# Fitting a nanobody to a bacterial antibiotic biosynthesis monooxygenase

The site on this bacterial antibiotic biosynthesis monooxygenase mixes nonpolar side chains with lysines, arginines and acidic residues across helices, strands and loops. A binder has to cover the greasy surface without cutting charged groups off from water or a partner. All structures and binding effects described here are computed predictions, not measurements.

Target sequence: MYAMTGKLYAKPGKRDQFIQVLLQAAEMVSELPECHMYLVTKDISNEDTISVIEIWDTKEAHDASLKIDEIREIIRGAMPLMGDPPKSVEMEVIGGYGLNL

Starting nanobody sequence: EVQLVESGGGLVQPGGSLRLSCAASGRIDDLGVMGWFRQAPGQEREFVALIDVETGSTDYSDSAKGRFTISRDNAKNTVYLQMNSLKPEDTGVYFCAAFSLLPYGKTYWGQGTQVTVSS

The predicted pose of the binder on its target:
Amino acid sequence: MYAMTGKLYAKPGKRDQFIQVLLQAAEMVSELPECHMYLVTKDISNEDTISVIEIWDTKEAHDASLKIDEIREIIRGAMPLMGDPPKSVEMEVIGGYGLNL
Amino acid sequence: EVQLVESGGGLVQPGGSLRLSCAASGRIDDLGVMGWFRQAPGQEREFVALIDVETGSTDYSDSAKGRFTISRDNAKNTVYLQMNSLKPEDTGVYFCAAFSLLPYGKTYWGQGTQVTVSS
Repeated sequence: MYAMTGKLYAKPGKRDQFIQVLLQAAEMVSELPECHMYLVTKDISNEDTISVIEIWDTKEAHDASLKIDEIREIIRGAMPLMGDPPKSVEMEVIGGYGLNL
Repeated sequence: EVQLVESGGGLVQPGGSLRLSCAASGRIDDLGVMGWFRQAPGQEREFVALIDVETGSTDYSDSAKGRFTISRDNAKNTVYLQMNSLKPEDTGVYFCAAFSLLPYGKTYWGQGTQVTVSS
């Protein structure tokens, strides 16, 4: 399985609005059987940082989800909320607890 | 791959103007944006302005709003920052950036161009 973490940086005072945009994207993605996890989290120590944690069947399934027009429109709405450019790490799932393998 | 080449920095007196340019080679992936960030000595890099390369929508930091204008020449794949009413607080290295709003991929940075506002 393919895993990805993304750090997203909101403008000061805009993190909660940015999170709402990301939760709309998460709701759209929840209908895709190829997605196993899509978590939106607040950084405890940095008030402007959001982390997203995703697990998918494949990288190709993840990349295909981002071509869906409704998801793209939601993401475009995040531009005025964004501070620094996002960062991401791509990973392979090896195992652990919480997934139905 | 995207390469970014900046120009237009320099030394200017308070109240002066500069125009920065950033020429991009290559194409930014879907939902691409280009923009400007700046870093003063001893400070963290800060957002200045962004433009959506597909729609032309713009966004500005509070410090840039009303004084700076970002624009794009699609034919030349070049982004400009017109900086008016410059203040000593605007001194720093200005970096062009190109990235996707999508939560993956690479952020591309230019080498930076120095802007110095002093009497």

Numbering is sequential along each chain and follows no antibody scheme. Of the binder's three binding loops, CDR1 and CDR2 initially supply acids that pair with target Lys11, Lys67, Arg72 and Arg76, while CDR3 makes mainly nonpolar contacts.

## Mutant 1

The model suggests that changing aspartate 30 to histidine, glutamate 54 to glutamine and phenylalanine 99 to leucine leaves affinity far lower than before. Originally, binder Asp30 pairs with target Lys67 and Arg72, binder Glu54 with target Arg76, and binder Phe99 covers target Met82, Pro85 and Pro86. The mutant cannot be placed reliably, so lost charge pairing and ring packing are only plausible causes. The starting design is retained.

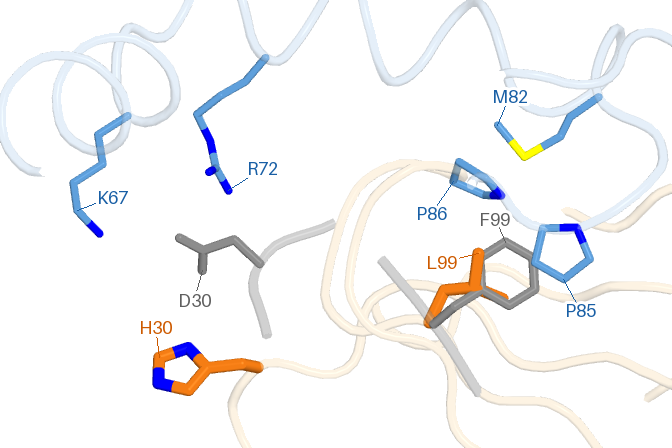
Phenylalanine 99 to leucine and aspartate 30 to histidine, overlaid on the earlier pose, with old side chains gray, new ones orange and target Lys67, Arg72, Met82 and Pro85 blue. In every panel, a dashed line is a polar contact in that particular model; the text goes by what most predictions agree on, which may be fewer bonds.

## Mutant 2

With glycine 32 to asparagine, leucine 102 to phenylalanine and tyrosine 104 to leucine, affinity is estimated to be higher than that of the starting design. The binder shifts position. Its Phe102 reaches a pocket including target Leu22, Val29, Tyr38 and Ile75, where leucine met only Ile75. Binder Leu104 settles against target Met4, Gly6, Leu8 and Val52, with backbone hydrogen bonds to target Glu54 and His62, while binder Asn32 only grazes the surface. Fuller nonpolar burial probably helps, though no edit is isolated. All three are carried forward.

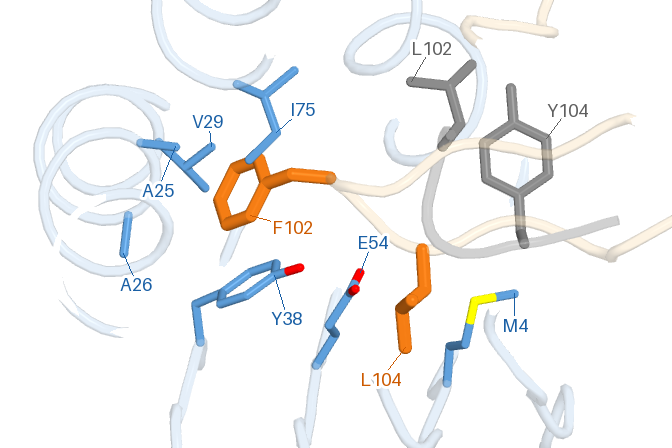
Tyrosine 104 to leucine and leucine 102 to phenylalanine, with target Met4, Val29, Tyr38, Glu54 and Ile75.

## Mutant 3

For aspartate 29 to glutamate, aspartate 52 to tyrosine and aspartate 59 to tyrosine, the predicted binding outlook is strongly negative. Both tyrosines reach target Met79, but the salt bridges from binder Asp52 to target Arg76 and binder Asp59 to target Lys11 disappear. Binder Glu54 also loses its bridge to Arg76. Ring packing seems a poor substitute for this network of charges, and the edits are dropped.

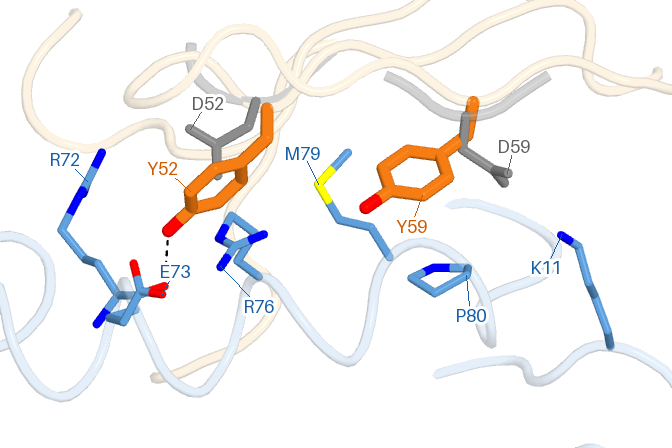
Aspartate 52 to tyrosine and aspartate 59 to tyrosine, with target Lys11, Arg76, Met79 and Pro80.

## Mutant 4

What glutamate 54 to tyrosine and aspartate 59 to phenylalanine produce is essentially unaltered predicted binding. Binder Tyr54 trades salt bridges with target Arg72 and Arg76 for a hydrogen bond to Arg72. Binder Phe59 stays against target Pro80 but cannot pair with target Lys11. These bridges appear replaceable here, although nothing is gained, and mutant 2 remains the best design so far.

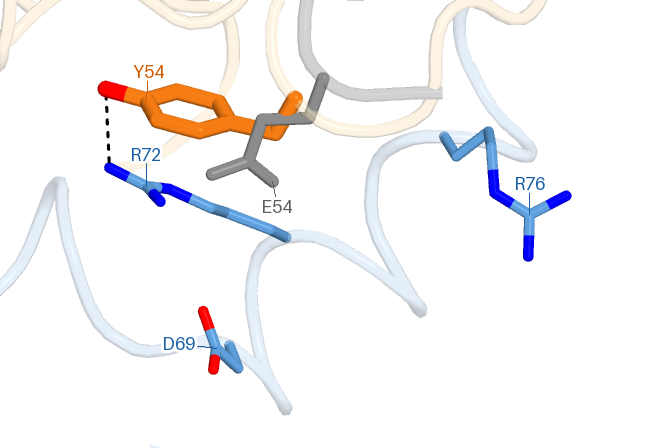
Glutamate 54 to tyrosine, with target Asp69, Arg72 and Arg76.

## Mutant 5

The binder is modified through asparagine 32 to valine and leucine 101 to valine, and its predicted affinity holds about steady. Binder Val32 rests against target Arg72. Binder Val101 keeps target Met82 and Pro86 and exchanges Ala78 for Leu8 and Phe18. One set of nonpolar contacts apparently stands in for another. Neither edit is kept.

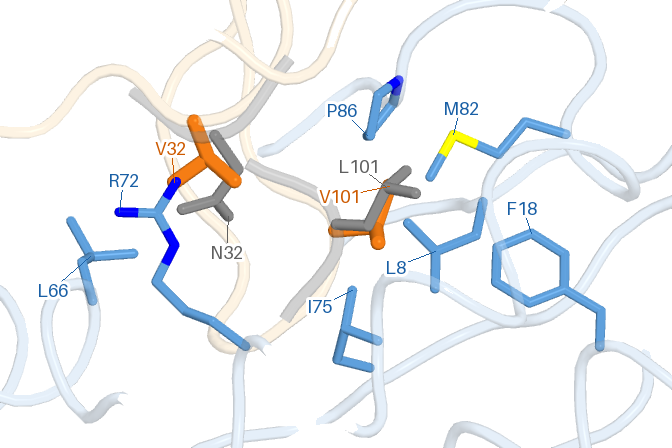
Leucine 101 to valine and asparagine 32 to valine, with target Leu8, Phe18, Arg72 and Met82.

## Mutant 6

Changing leucine 50 to methionine and leucine 101 to asparagine is predicted to strongly disfavor binding. Binder Met50 keeps target Met79 but loses Met82. Binder Asn101 leaves target Ala78, Met82 and Pro86 for Leu66 as the nanobody repositions. A polar amide probably suits that greasy patch poorly, though the methionine may contribute too. Both edits are discarded.

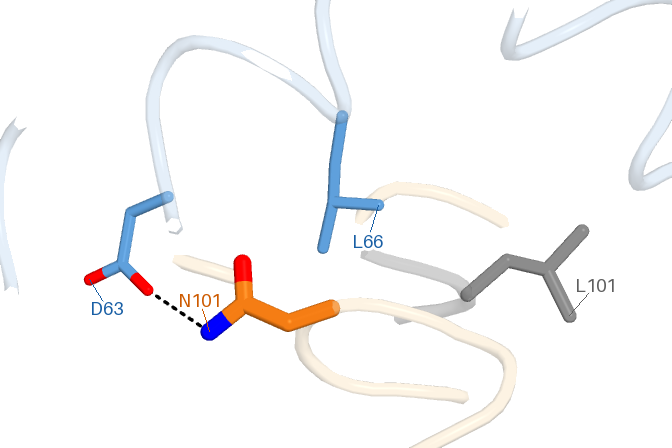
Leucine 101 to asparagine, with target Asp63 and Leu66 and the old binder overlaid on the new pose.

## Mutant 7

The model suggests that leucine 50 to serine with phenylalanine 102 to tryptophan leaves affinity far lower than before. Binder Ser50 only brushes target Met79. The pose changes, and binder Trp102 lies on target Ile75, Met79, Met82 and Pro86, outside the pocket that held phenylalanine. The larger ring may not fit there, and serine offers little packing. Mutant 2 stands.

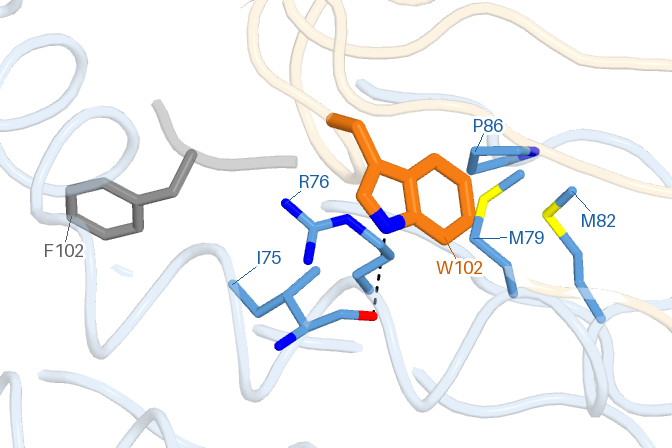
Phenylalanine 102 to tryptophan, with target Ile75, Met79 and Met82 and the old binder overlaid on the new pose.

## Mutant 8

With phenylalanine 102 to valine and glycine 105 to alanine, affinity is estimated to be lower than that of the best design so far. Binder Val102 retains target Ala25, Ile71 and Ile75 but misses the rest of the pocket, suggesting underfilling. Binder Ala105 preserves a backbone hydrogen bond to target Ser88. Salt bridges to target Arg76 are also lost, and the edits are dropped.

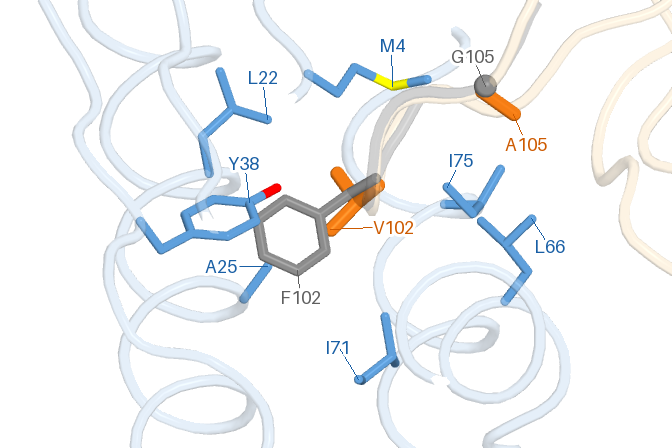
Phenylalanine 102 to valine and glycine 105 to alanine, with target Ala25, Tyr38, Leu66, Ile71 and Ile75.

## Mutant 9

For proline 103 to leucine and threonine 107 to leucine, the computed binding outlook is strongly negative. Binder Leu103 keeps target Trp56, Ser65 and Leu66 and adds Tyr38, while binder Leu107 meets target Pro85 but forfeits threonine's hydrogen bond to the target Pro86 backbone. The contacts do not readily explain so large a decline. Neither edit is kept.

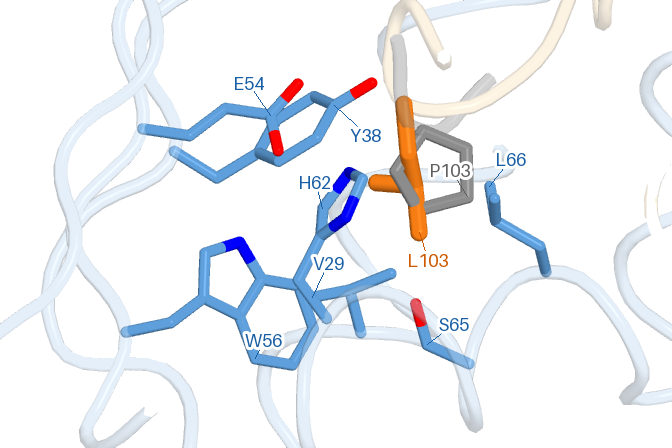
Proline 103 to leucine, with target Tyr38, Trp56, His62, Ser65 and Leu66.

## Mutant 10

What arginine 27 to asparagine and valine 33 to leucine produce is tighter predicted binding. Binder Asn27 gives up a salt bridge to target Asp63, and binder Leu33 touches target Met79 as valine did. Binder Asp30, however, no longer sits near the like-charged Asp63 and gains a backbone hydrogen bond with target Arg72. A better seated CDR1 may account for the gain. Both edits are carried forward.

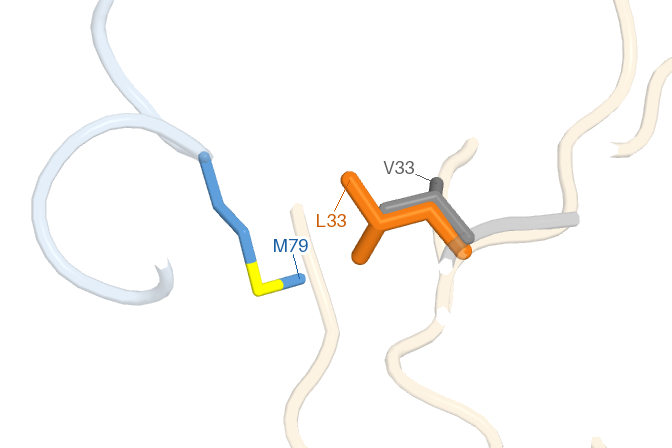
Valine 33 to leucine, with target Met79.

## Mutant 11

The binder is modified through leucine 101 to isoleucine, phenylalanine 102 to tyrosine and leucine 104 to tyrosine, and its modelled affinity falls sharply. Binder Ile101 loses target Met82 and Pro86, and binder Tyr102 hydrogen bonds to target Tyr38 but vacates much of the pocket. Binder Tyr104 abandons the target's strands for Leu66, perhaps because its ring is too bulky for leucine's place. Mutant 10 stands.

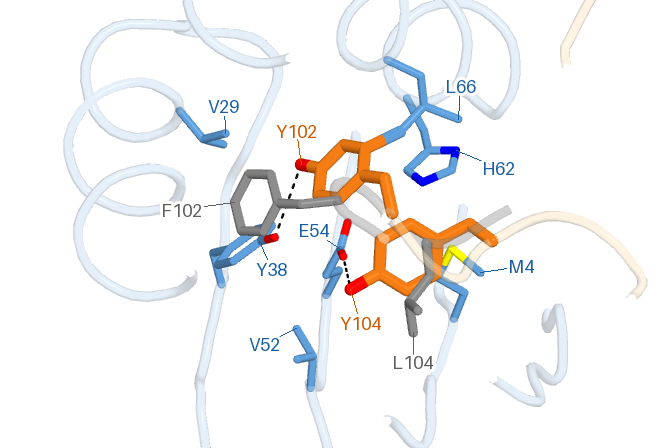
Leucine 104 to tyrosine and phenylalanine 102 to tyrosine, with target Met4, Tyr38, Val52 and Leu66.

## Mutant 12

Changing aspartate 30 to phenylalanine and leucine 104 to glutamate is expected to disfavor binding. Binder Phe30 still touches target Lys67 but forms no salt bridge. Binder Glu104 hydrogen bonds to target Tyr38, yet brings a charge beside the target's nonpolar Leu8 and Val52 and acidic Glu54. Dehydration and repulsion probably outweigh the new bond, and both edits are discarded.

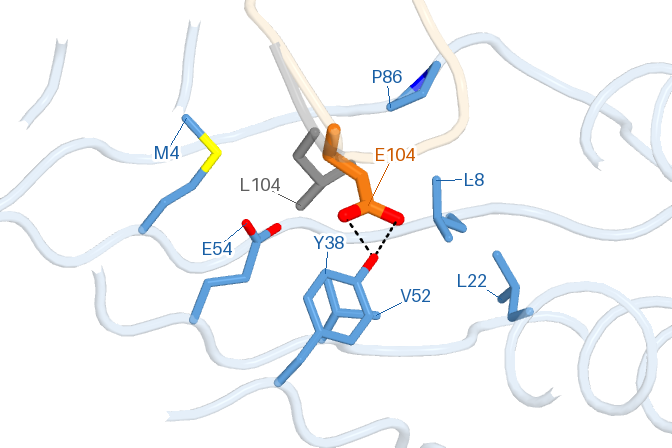
Leucine 104 to glutamate, with target Leu8, Tyr38, Val52 and Glu54.

## Mutant 13

The model suggests that aspartate 52 to serine with phenylalanine 102 to tyrosine leaves affinity lower than before. Binder Ser52 lacks the salt bridge to target Arg76. Binder Tyr102 hydrogen bonds to the target Ala25 backbone but loses target Leu22, Ala26 and Ile75. Either the missing charge or a hydroxyl in a mostly nonpolar pocket could be responsible. Neither edit is kept.

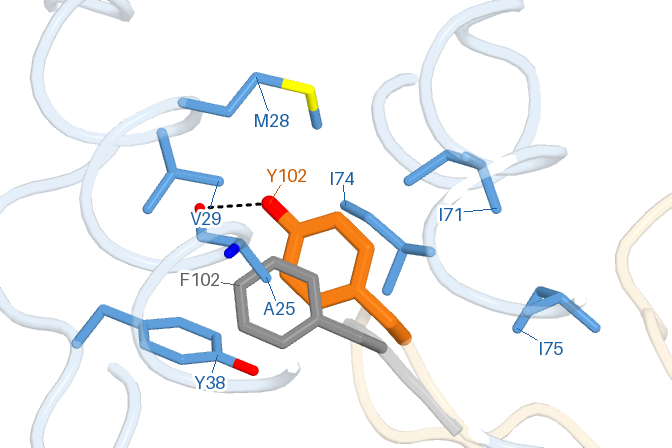
Phenylalanine 102 to tyrosine, with target Ala25, Val29, Tyr38, Ile71 and Ile75.

## Mutant 14

With glutamate 54 to glutamine, leucine 101 to tyrosine and proline 103 to histidine, affinity is estimated to be far below that of the best design so far. Binder Gln54 merely skims target Arg72 and Arg76, formerly salt bridge partners. Binder Tyr101 loses target Leu8, Phe18 and Met82, and binder His103 moves onto the strand surface previously covered by binder Leu104. CDR3 appears unfavorably rearranged, and the edits are dropped.

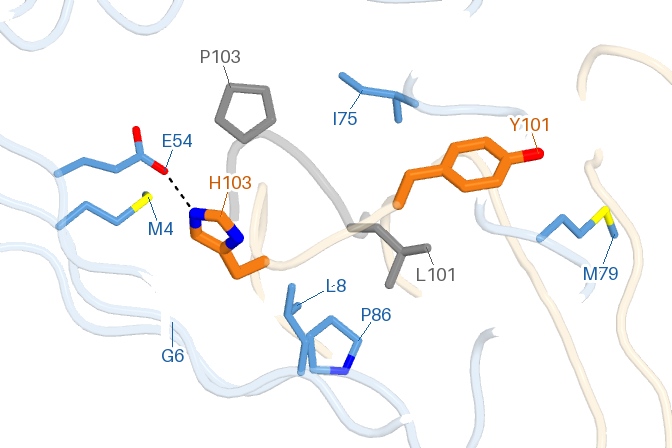
Proline 103 to histidine and leucine 101 to tyrosine, with target Met4, Leu8, Glu54 and Met79 and the old binder overlaid on the new pose.

## Mutant 15

For leucine 101 to proline and proline 103 to serine, the predicted binding outlook is strongly negative. Binder Pro101 keeps only target Ile75 and Met82, and binder Ser103 makes no lasting contact where proline met target Trp56, Ser65 and Leu66. Reduced packing is a likely cause, and relocating a proline may also distort the loop. Mutant 10 is retained.

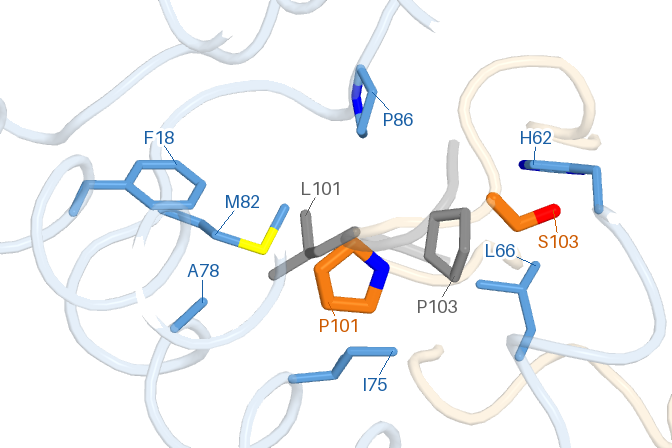
Leucine 101 to proline and proline 103 to serine, with target Phe18, Leu66, Ile75 and Met82.

## Mutant 16

What serine 57 to isoleucine and proline 103 to arginine produce is tighter computed binding. Binder Arg103 keeps target Leu66 and forms a salt bridge with target Asp63, despite the nearby positive charge of target Lys59. Binder Ile57 only grazes target Met79. The nanobody shifts, bringing its Leu101 against target Arg76 and Met79 and its Phe102 against target Arg72, while its Asp30 loses target Lys67. The new charge pair and repacking plausibly outweigh the losses. Both edits are carried forward.

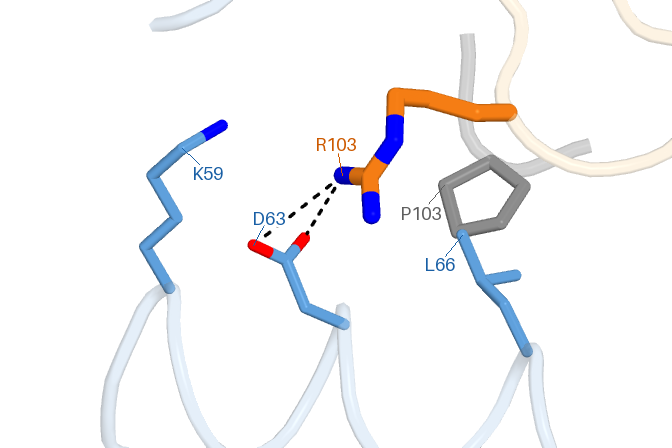
Proline 103 to arginine, with target Lys59, Asp63 and Leu66 and the old binder overlaid on the new pose.

## Mutant 17

The binder is modified through aspartate 59 to isoleucine and phenylalanine 99 to tryptophan, and its predicted affinity falls steeply. Target Lys11 loses both its salt bridge with binder Asp59 and its contact with binder Phe47. Binder Trp99 keeps target Pro85 and Pro86 but loses Met82. Since mutant 4 tolerates losing that bridge, the larger ring may matter, although the pose differs. The edits are discarded.

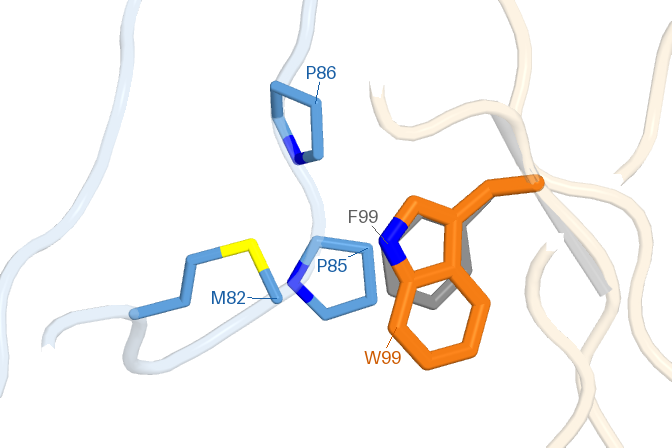
Phenylalanine 99 to tryptophan, with target Met82, Pro85 and Pro86.

## The final design and the target's preferences

Mutant 16 is the best design overall and is predicted to bind far better than the start. It carries Asn27, Asn32, Leu33, Ile57, Phe102, Arg103 and Leu104.

Final sequence: EVQLVESGGGLVQPGGSLRLSCAASGNIDDLNLMGWFRQAPGQEREFVALIDVETGITDYSDSAKGRFTISRDNAKNTVYLQMNSLKPEDTGVYFCAAFSLFRLGKTYWGQGTQVTVSS

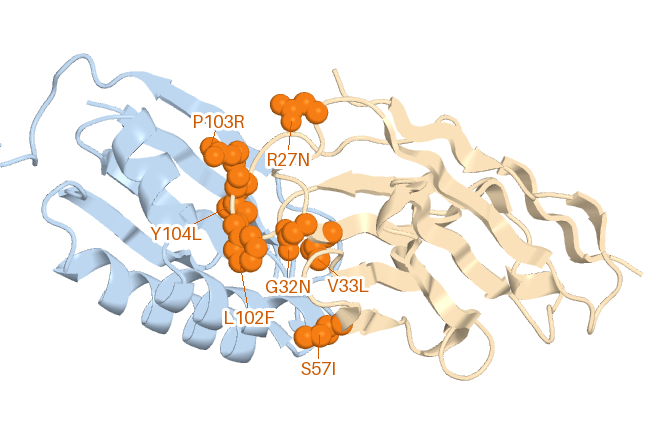
The final complex, with the target pale blue, the binder pale orange and side chains that differ from the start as orange spheres.

The predictions favor a largely nonpolar CDR3. Binder Phe99 covers target Met82, Pro85 and Pro86, with binder Phe37, Thr107 and Trp109 also meeting Pro85. Binder Leu101 and Phe102 lie against target Ile75 and Arg76, so the pocket that Phe102 occupies earlier appears dispensable. Binder Leu104 contacts target Leu8 and Pro86, and both it and binder Gly105 make backbone hydrogen bonds with target Ser88.

Around this core, the predictions favor complementary charges: binder Asp52 with target Arg76, binder Glu54 with target Arg72 and Arg76, binder Asp59 with target Lys11, and binder Arg103 with target Asp63. The acids at binder positions 54 and 59 are replaceable in one mutant, whereas both mutants lacking Asp52 fare worse.

The predictions disfavor polar, aromatic or proline residues at binder position 101, tyrosine or an acid at 104, and the replacements tried for phenylalanine at 99 and 102. Because every mutant combines edits, each of these preferences remains an inference.